Biochemist: This site on an SCP2 domain-containing protein from Cytobacillus mixes greasy helical side chains with lysines, aspartates and a strand's backbone. How does a nanobody cover the grease while satisfying the polar groups?

The target: MVSIEELIYHFNQSLRVNDHILMMLKEPIRIRVELEQNLMYLTLDRKRLLIKHTRPLKNYHINIQTTADHFHSLLQGRTSLKKQVDEKHIILKSTFRQLLKLDAIFVLNQK

The starting nanobody: DVQLVESGGGLVQPGGSLRLSCAASESDFILDSMAWYRQGPGEQRELVAVISVFGRTTYADSVKGRFTISRDNAKNMVYLLMSNLRPEDTAVYYCNRDGKGPWGQGTQVTVSS

Modelled complex:
Amino acid sequence: MVSIEELIYHFNQSLRVNDHILMMLKEPIRIRVELEQNLMYLTLDRKRLLIKHTRPLKNYHINIQTTADHFHSLLQGRTSLKKQVDEKHIILKSTFRQLLKLDAIFVLNQK
Amino acid sequence: DVQLVESGGGLVQPGGSLRLSCAASESDFILDSMAWYRQGPGEQRELVAVISVFGRTTYADSVKGRFTISRDNAKNMVYLLMSNLRPEDTAVYYCNRDGKGPWGQGTQVTVSS
Repeated sequence: MVSIEELIYHFNQSLRVNDHILMMLKEPIRIRVELEQNLMYLTLDRKRLLIKHTRPLKNYHINIQTTADHFHSLLQGRTSLKKQVDEKHIILKSTFRQLLKLDAIFVLNQK
Repeated sequence: DVQLVESGGGLVQPGGSLRLSCAASESDFILDSMAWYRQGPGEQRELVAVISVFGRTTYADSVKGRFTISRDNAKNMVYLLMSNLRPEDTAVYYCNRDGKGPWGQGTQVTVSS
């Protein structure tokens, strides 16, 4: 199992060259991920791509509750956010529009 | 915290149709499966239909083919279209987030001649 930092690195390498996704990231997306025992604070934007922060952010557009295995599978492109939400492996607090946007980003970033 | 309000019930003849609505009081909530339940006189609340966030549905055997659950996620609405109604469908109908959280007042459906 690769580290979350390595997964983010590879995710960003694919993201950096995908003009369609970069155009979707006009505004930063602030994401809070609650894994079973850990919290992660992420931003996704056009300039810095996916960044893991050491400190909490002021607020979040998307709150994700899941397990490390499911989140890692999502970043690896082994599954889609849509499927994970429908199967209740991921519980999401966001607007529906933000869910669709994030799902599209993950799908487009797959090879 | 989301409060759900059911509406659309009424008195209808056997064979008739009704469309129930379920409205969330707030626009921002946890995206999850939504369900309709019903409770007849002296009975326990029973599951009628479930719809996932992206529209996958399941139904109790007693209503399959007659009832259709649907949702509009942009409006935070859930619907139950009931067709070919029978006297045994008489109940108070409730919507809920997959059996979680507080129950609303429900909406009475009465099927009688």

Structural biologist: By matching shape as well as charge. All structures here, and whether binding rises or falls, are computed rather than measured. Numbering is sequential along each chain, with no antibody scheme.

Biochemist: Take the binder's L31F. In CDR1, L31 rests on target L99 and makes a backbone hydrogen bond with target L92.

Structural biologist: The variant underperforms the start in silico and has no reliable pose. The rigid ring may fit less readily than leucine.

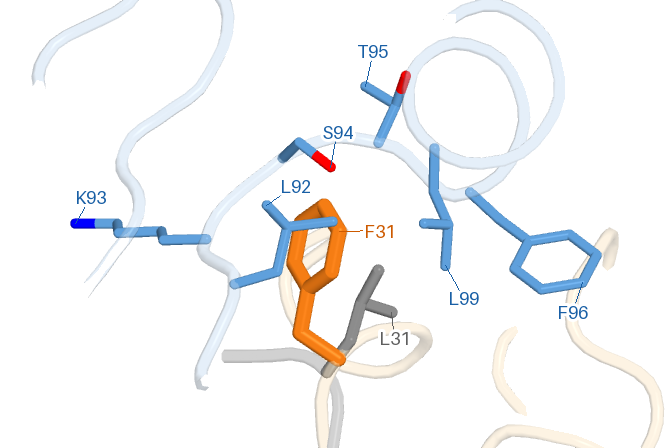
L31F on the earlier pose near target L92, F96 and L99, with the old side chain gray, the new one orange and target residues blue. Here and below, any dashes link polar atoms that lie close in one sampled model; the description keeps to bonds found in a majority of the models.

Biochemist: What about V53A with D98G? V53, in CDR2, touches target V85 and F96; D98, in CDR3, forms a salt bridge with target K88.

Structural biologist: A poorer predicted binder, with uncertain placement. Lost hydrophobic bulk or lost charge could be responsible.

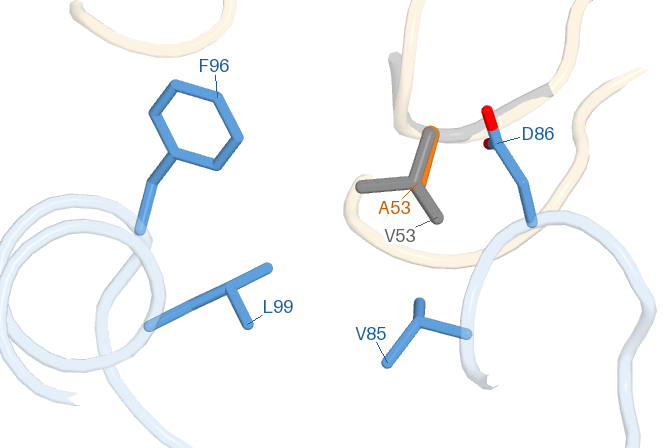
V53A on the earlier pose, near target V85 and F96.

Biochemist: And S33A, where the CDR1 serine only grazes target K88?

Structural biologist: It underperforms in silico, with no settled pose. So faint a contact doesn't explain that.

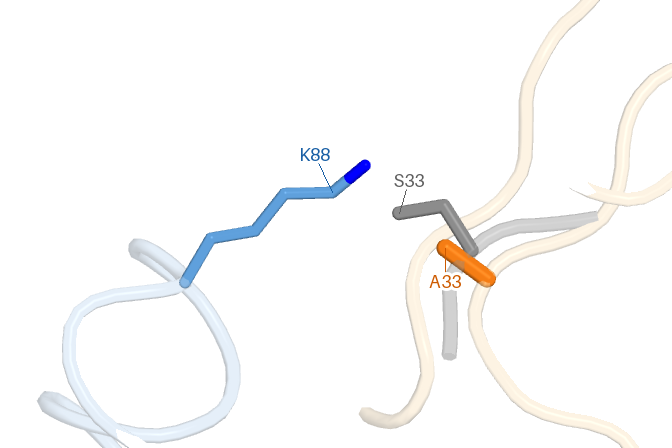
S33A on the earlier pose, beside target K88.

Biochemist: Next, L31D with F54N. L31 meets target L92 and L99; F54, in CDR2, lies against target K82, D86, F96 and L99.

Structural biologist: Predicted binding falls, and the docking is unclear. Both replacements bring polar groups to a greasy patch, plausibly at a cost in shedding water.

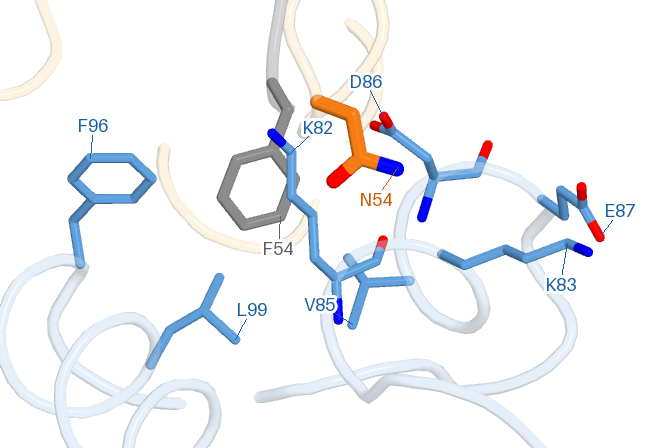
F54N on the earlier pose, near target K82, D86, F96 and L99.

Biochemist: How about F29Q with R56K? F29, in CDR1, brushes target K93 and S94; R56, in CDR2, brushes target D86.

Structural biologist: This variant outperforms the start in silico and becomes the working design. Q29 makes a backbone hydrogen bond with target S94, while K56 has no lasting contact. Shedding a little-used ring may let the loop settle, though either replacement could be responsible.

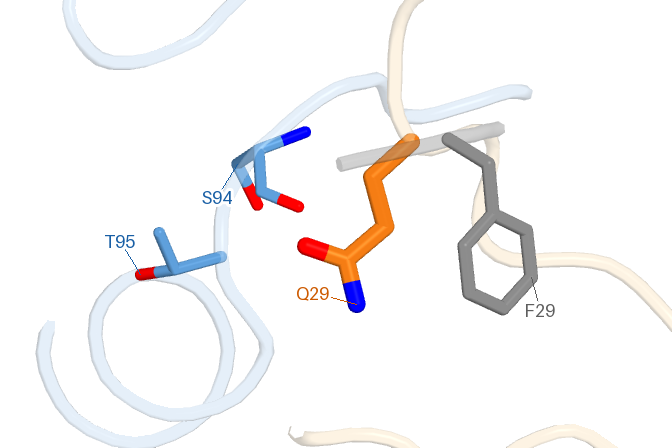
F29Q beside target S94 and T95.

Biochemist: Now add L31I and S33D, changing the leucine on target L92 and L99 and the serine near target K88.

Structural biologist: A far poorer predicted binder, without a trustworthy pose. Aspartate might crowd the binder's acidic D32 and D98, but the pair doesn't tell us which replacement hurts.

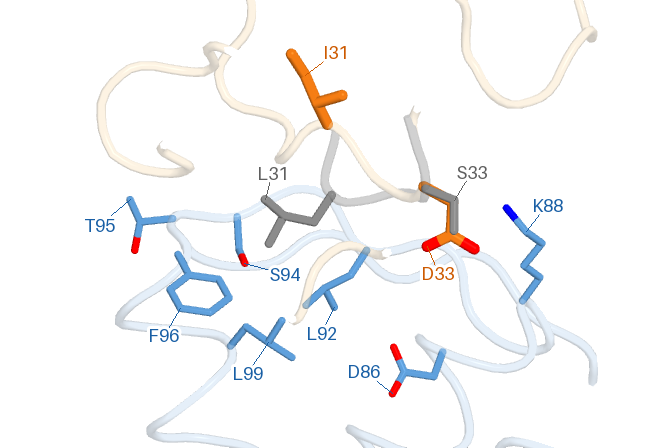
L31I and S33D on the earlier pose, near target K88, L92 and L99.

Biochemist: Q29K with D98T? Q29 has that backbone bond to target S94, and D98 pairs with target K88.

Structural biologist: It badly underperforms the working design in silico, and its placement is unresolved. Adding a positive charge while removing a negative one may suit this lysine-bearing surface poorly.

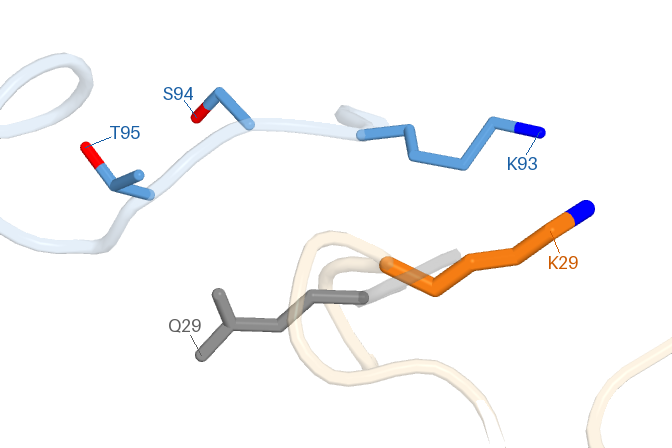
Q29K on the earlier pose, near target K93, S94 and T95.

Biochemist: Suppose those same partners of target S94 and K88 change through Q29S and D98K.

Structural biologist: That is a poorer predicted binder, with no dependable pose. K98 could repel target K88, yet the drop is smaller than in the previous variant, so charge alone is an incomplete explanation.

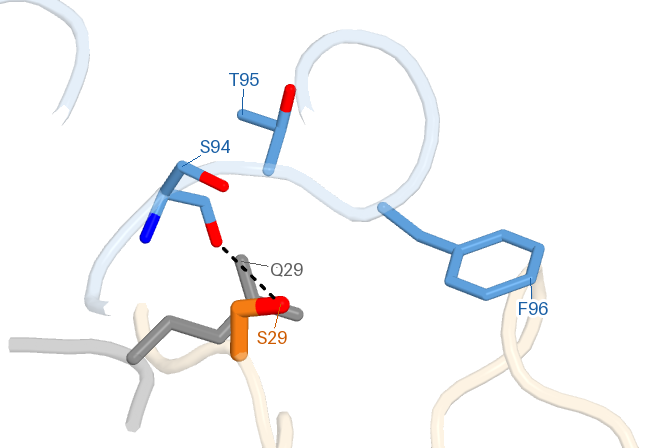
Q29S near target S94, T95 and F96.

Biochemist: What of L31E with D32W? L31 contacts target L92 and L99, and its CDR1 neighbour D32 forms a salt bridge with target K88.

Structural biologist: Predicted binding drops sharply, and no clear arrangement emerges. Charge against the hydrophobic patch, or a bulky ring replacing an acid, could each be costly.

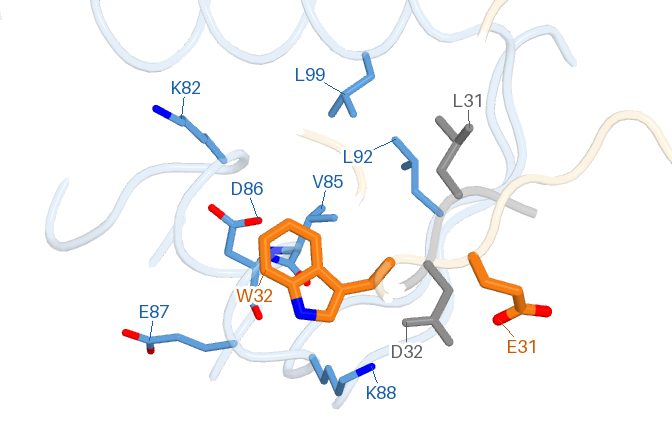
L31E and D32W on the earlier pose, near target K88, L92 and L99.

Biochemist: S33E with D98W alters both the light touch and a salt bridge at target K88.

Structural biologist: The variant underperforms in silico, its pose uncertain. An acid at 33 apparently doesn't stand in for one at 98, though tryptophan's bulk may also interfere.

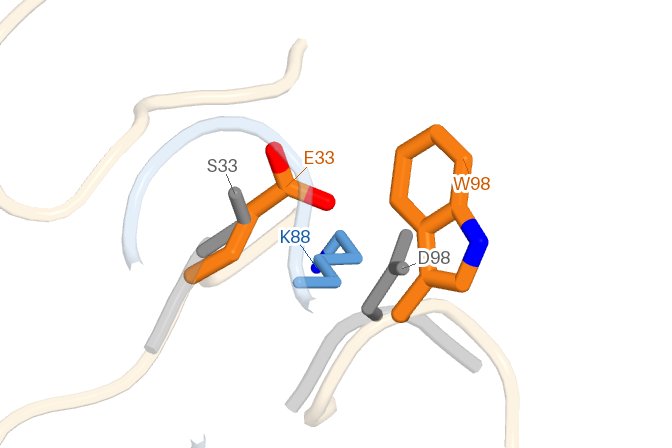
S33E and D98W on the earlier pose, beside target K88.

Biochemist: And L31M with D98S, replacing the contacts to target L92 and L99 and to target K88, respectively?

Structural biologist: A much poorer predicted binder, again not reliably placed. Methionine stays hydrophobic but is more flexible, and serine cannot form a salt bridge; either might matter.

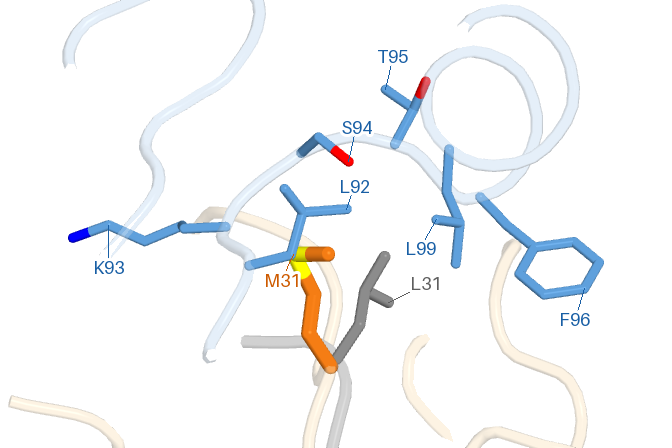
L31M on the earlier pose, near target L92, F96 and L99.

Biochemist: In CDR2, consider V53Y with F54I. The old pair covers target K82, V85, D86, F96 and L99.

Structural biologist: It underperforms by a wide margin in silico, with no convincing pose. Moving the ring one position along probably spoils the fit, even though hydrophobic bulk remains.

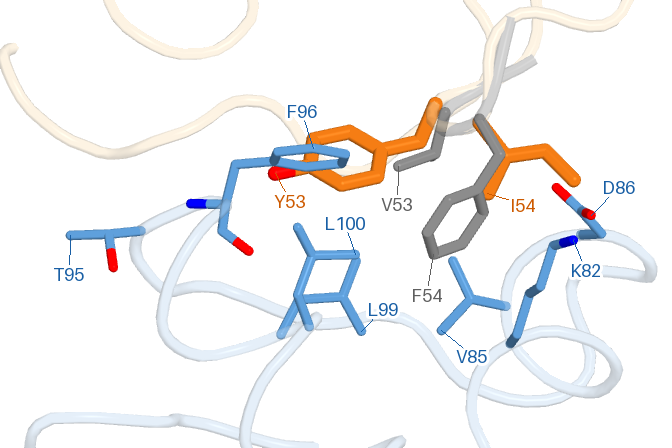
V53Y and F54I on the earlier pose, near target V85, F96 and L99.

Biochemist: F54V with D98T? That changes the ring on target K82, D86, F96 and L99, and the acid on target K88.

Structural biologist: This is a far poorer predicted binder, and where it sits is unclear. Valine likely covers too little surface, but the missing acid confounds that reading.

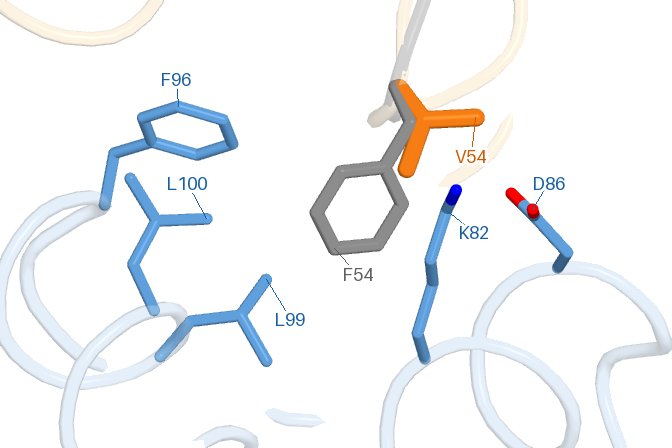
F54V on the earlier pose, near target K82, F96 and L99.

Biochemist: Then Q29S with D98G, at the residues bonded to target S94 and K88?

Structural biologist: It heavily underperforms in silico, with no firm pose. Serine could still make a backbone bond, so losing the acid or loosening CDR3 is a reasonable suspicion.

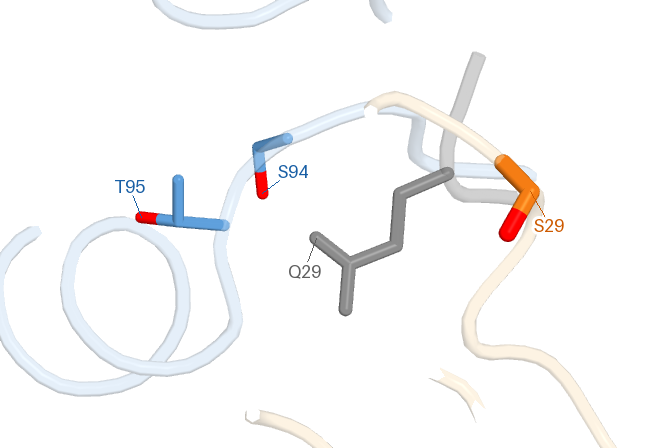
Q29S on the earlier pose, near target S94 and T95.

Biochemist: What does I30Y do alone? This CDR1 isoleucine leans on target K93.

Structural biologist: It gives a better predicted binder, and joins Q29 and K56 in the working design. Y30 keeps target K93 and also reaches target I91, so the broader ring probably covers more of the strand.

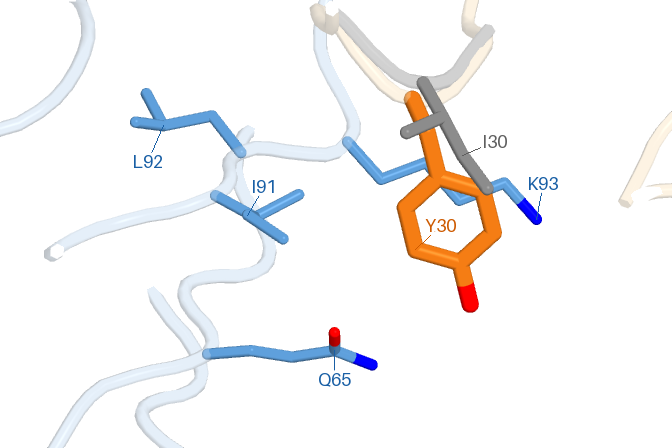
I30Y near target I91, L92 and K93.

Biochemist: On that background, L31I with D32E? L31 still meets target L92 and L99, and D32 pairs with target K88.

Structural biologist: The variant greatly outperforms in silico, and both replacements enter the working design. The pose shifts: I31 bonds through its backbone to target S94 and nestles against F96 and L99, while E32 lies against target K93. The binder's D1 gains a salt bridge to K93, and Y30 touches target S94 and hydrogen-bonds to the backbone of target Y60. Gone are the Q29 bond to S94 and the contacts of Y30 with I91 and V53 with V85.

The new alignment probably fits better overall. L31I also appeared in a losing variant, so its value may depend on its neighbours.

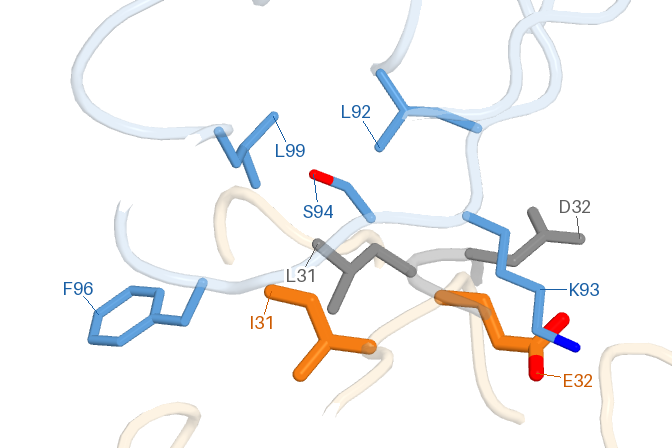
L31I and D32E near target K93, S94, F96 and L99, with the old binder laid onto the new pose.

Biochemist: Now I31H, replacing that isoleucine on target S94, F96 and L99?

Structural biologist: A far poorer predicted binder. The pose moves again: H31 makes a backbone bond with target L92, hydrogen-bonds to S94 and touches L92, F96 and L99. Binder D28, V53 and F54 pick up contacts, but the D1 salt bridge and Y30's contacts with target Y60 and S94 disappear. Histidine's new bonds seem not to repay those losses, or the burial of a polar ring.

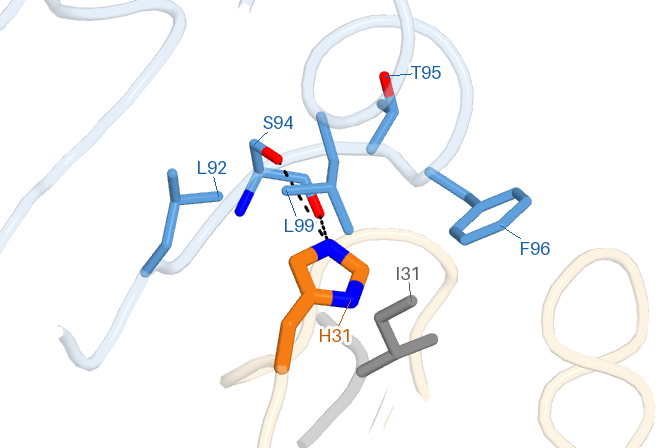
I31H near target L92, S94, F96 and L99, with the old binder laid onto the new pose.

Biochemist: And Q29L with K56Y? In the working design, Q29 now rests on target T95 and K56 on target D86.

Structural biologist: It underperforms severely in silico and lacks a credible pose. Both replacements put more hydrophobic side chains beside polar partners, which may be the trouble.

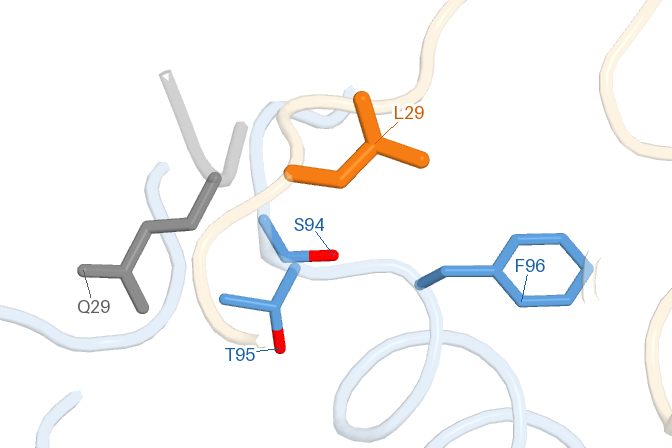
Q29L near target S94, T95 and F96.

Biochemist: Which design comes out best overall?

Structural biologist: The one carrying F29Q, I30Y, L31I, D32E and R56K, a far better predicted binder than the start, with a confidently modelled interface.

Its sequence: DVQLVESGGGLVQPGGSLRLSCAASESDQYIESMAWYRQGPGEQRELVAVISVFGKTTYADSVKGRFTISRDNAKNMVYLLMSNLRPEDTAVYYCNRDGKGPWGQGTQVTVSS

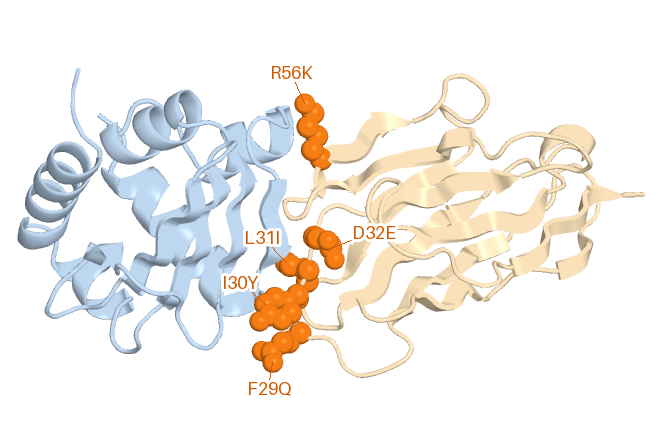
The final complex, with the target pale blue, the binder pale orange and side chains that differ from the start as orange spheres.

Biochemist: So what does this target want from a binder?

Structural biologist: The predictions favor a hydrophobic centre with a polar rim. Binder I31, V53 and F54 gather around target L99, with F54's ring also covering L81, K82, V85 and D103. Framework N73 and A74 join I31 on target F96. Along the target strand, they favor tyrosine at binder position 30, a backbone bond from 31, and the acids D1 and E32 by target K93. At the rim, binder Q29 meets target T95, while S52 and K56 meet target D86.

They disfavor aromatic or charged side chains at binder position 31, shrinking F54, and replacing S33. Every variant lacking D98 also fares worse, although its salt bridge is absent from the final interface. Much of this comes from paired replacements; the clearest single lessons are to favor tyrosine at 30 and to avoid phenylalanine or histidine at 31.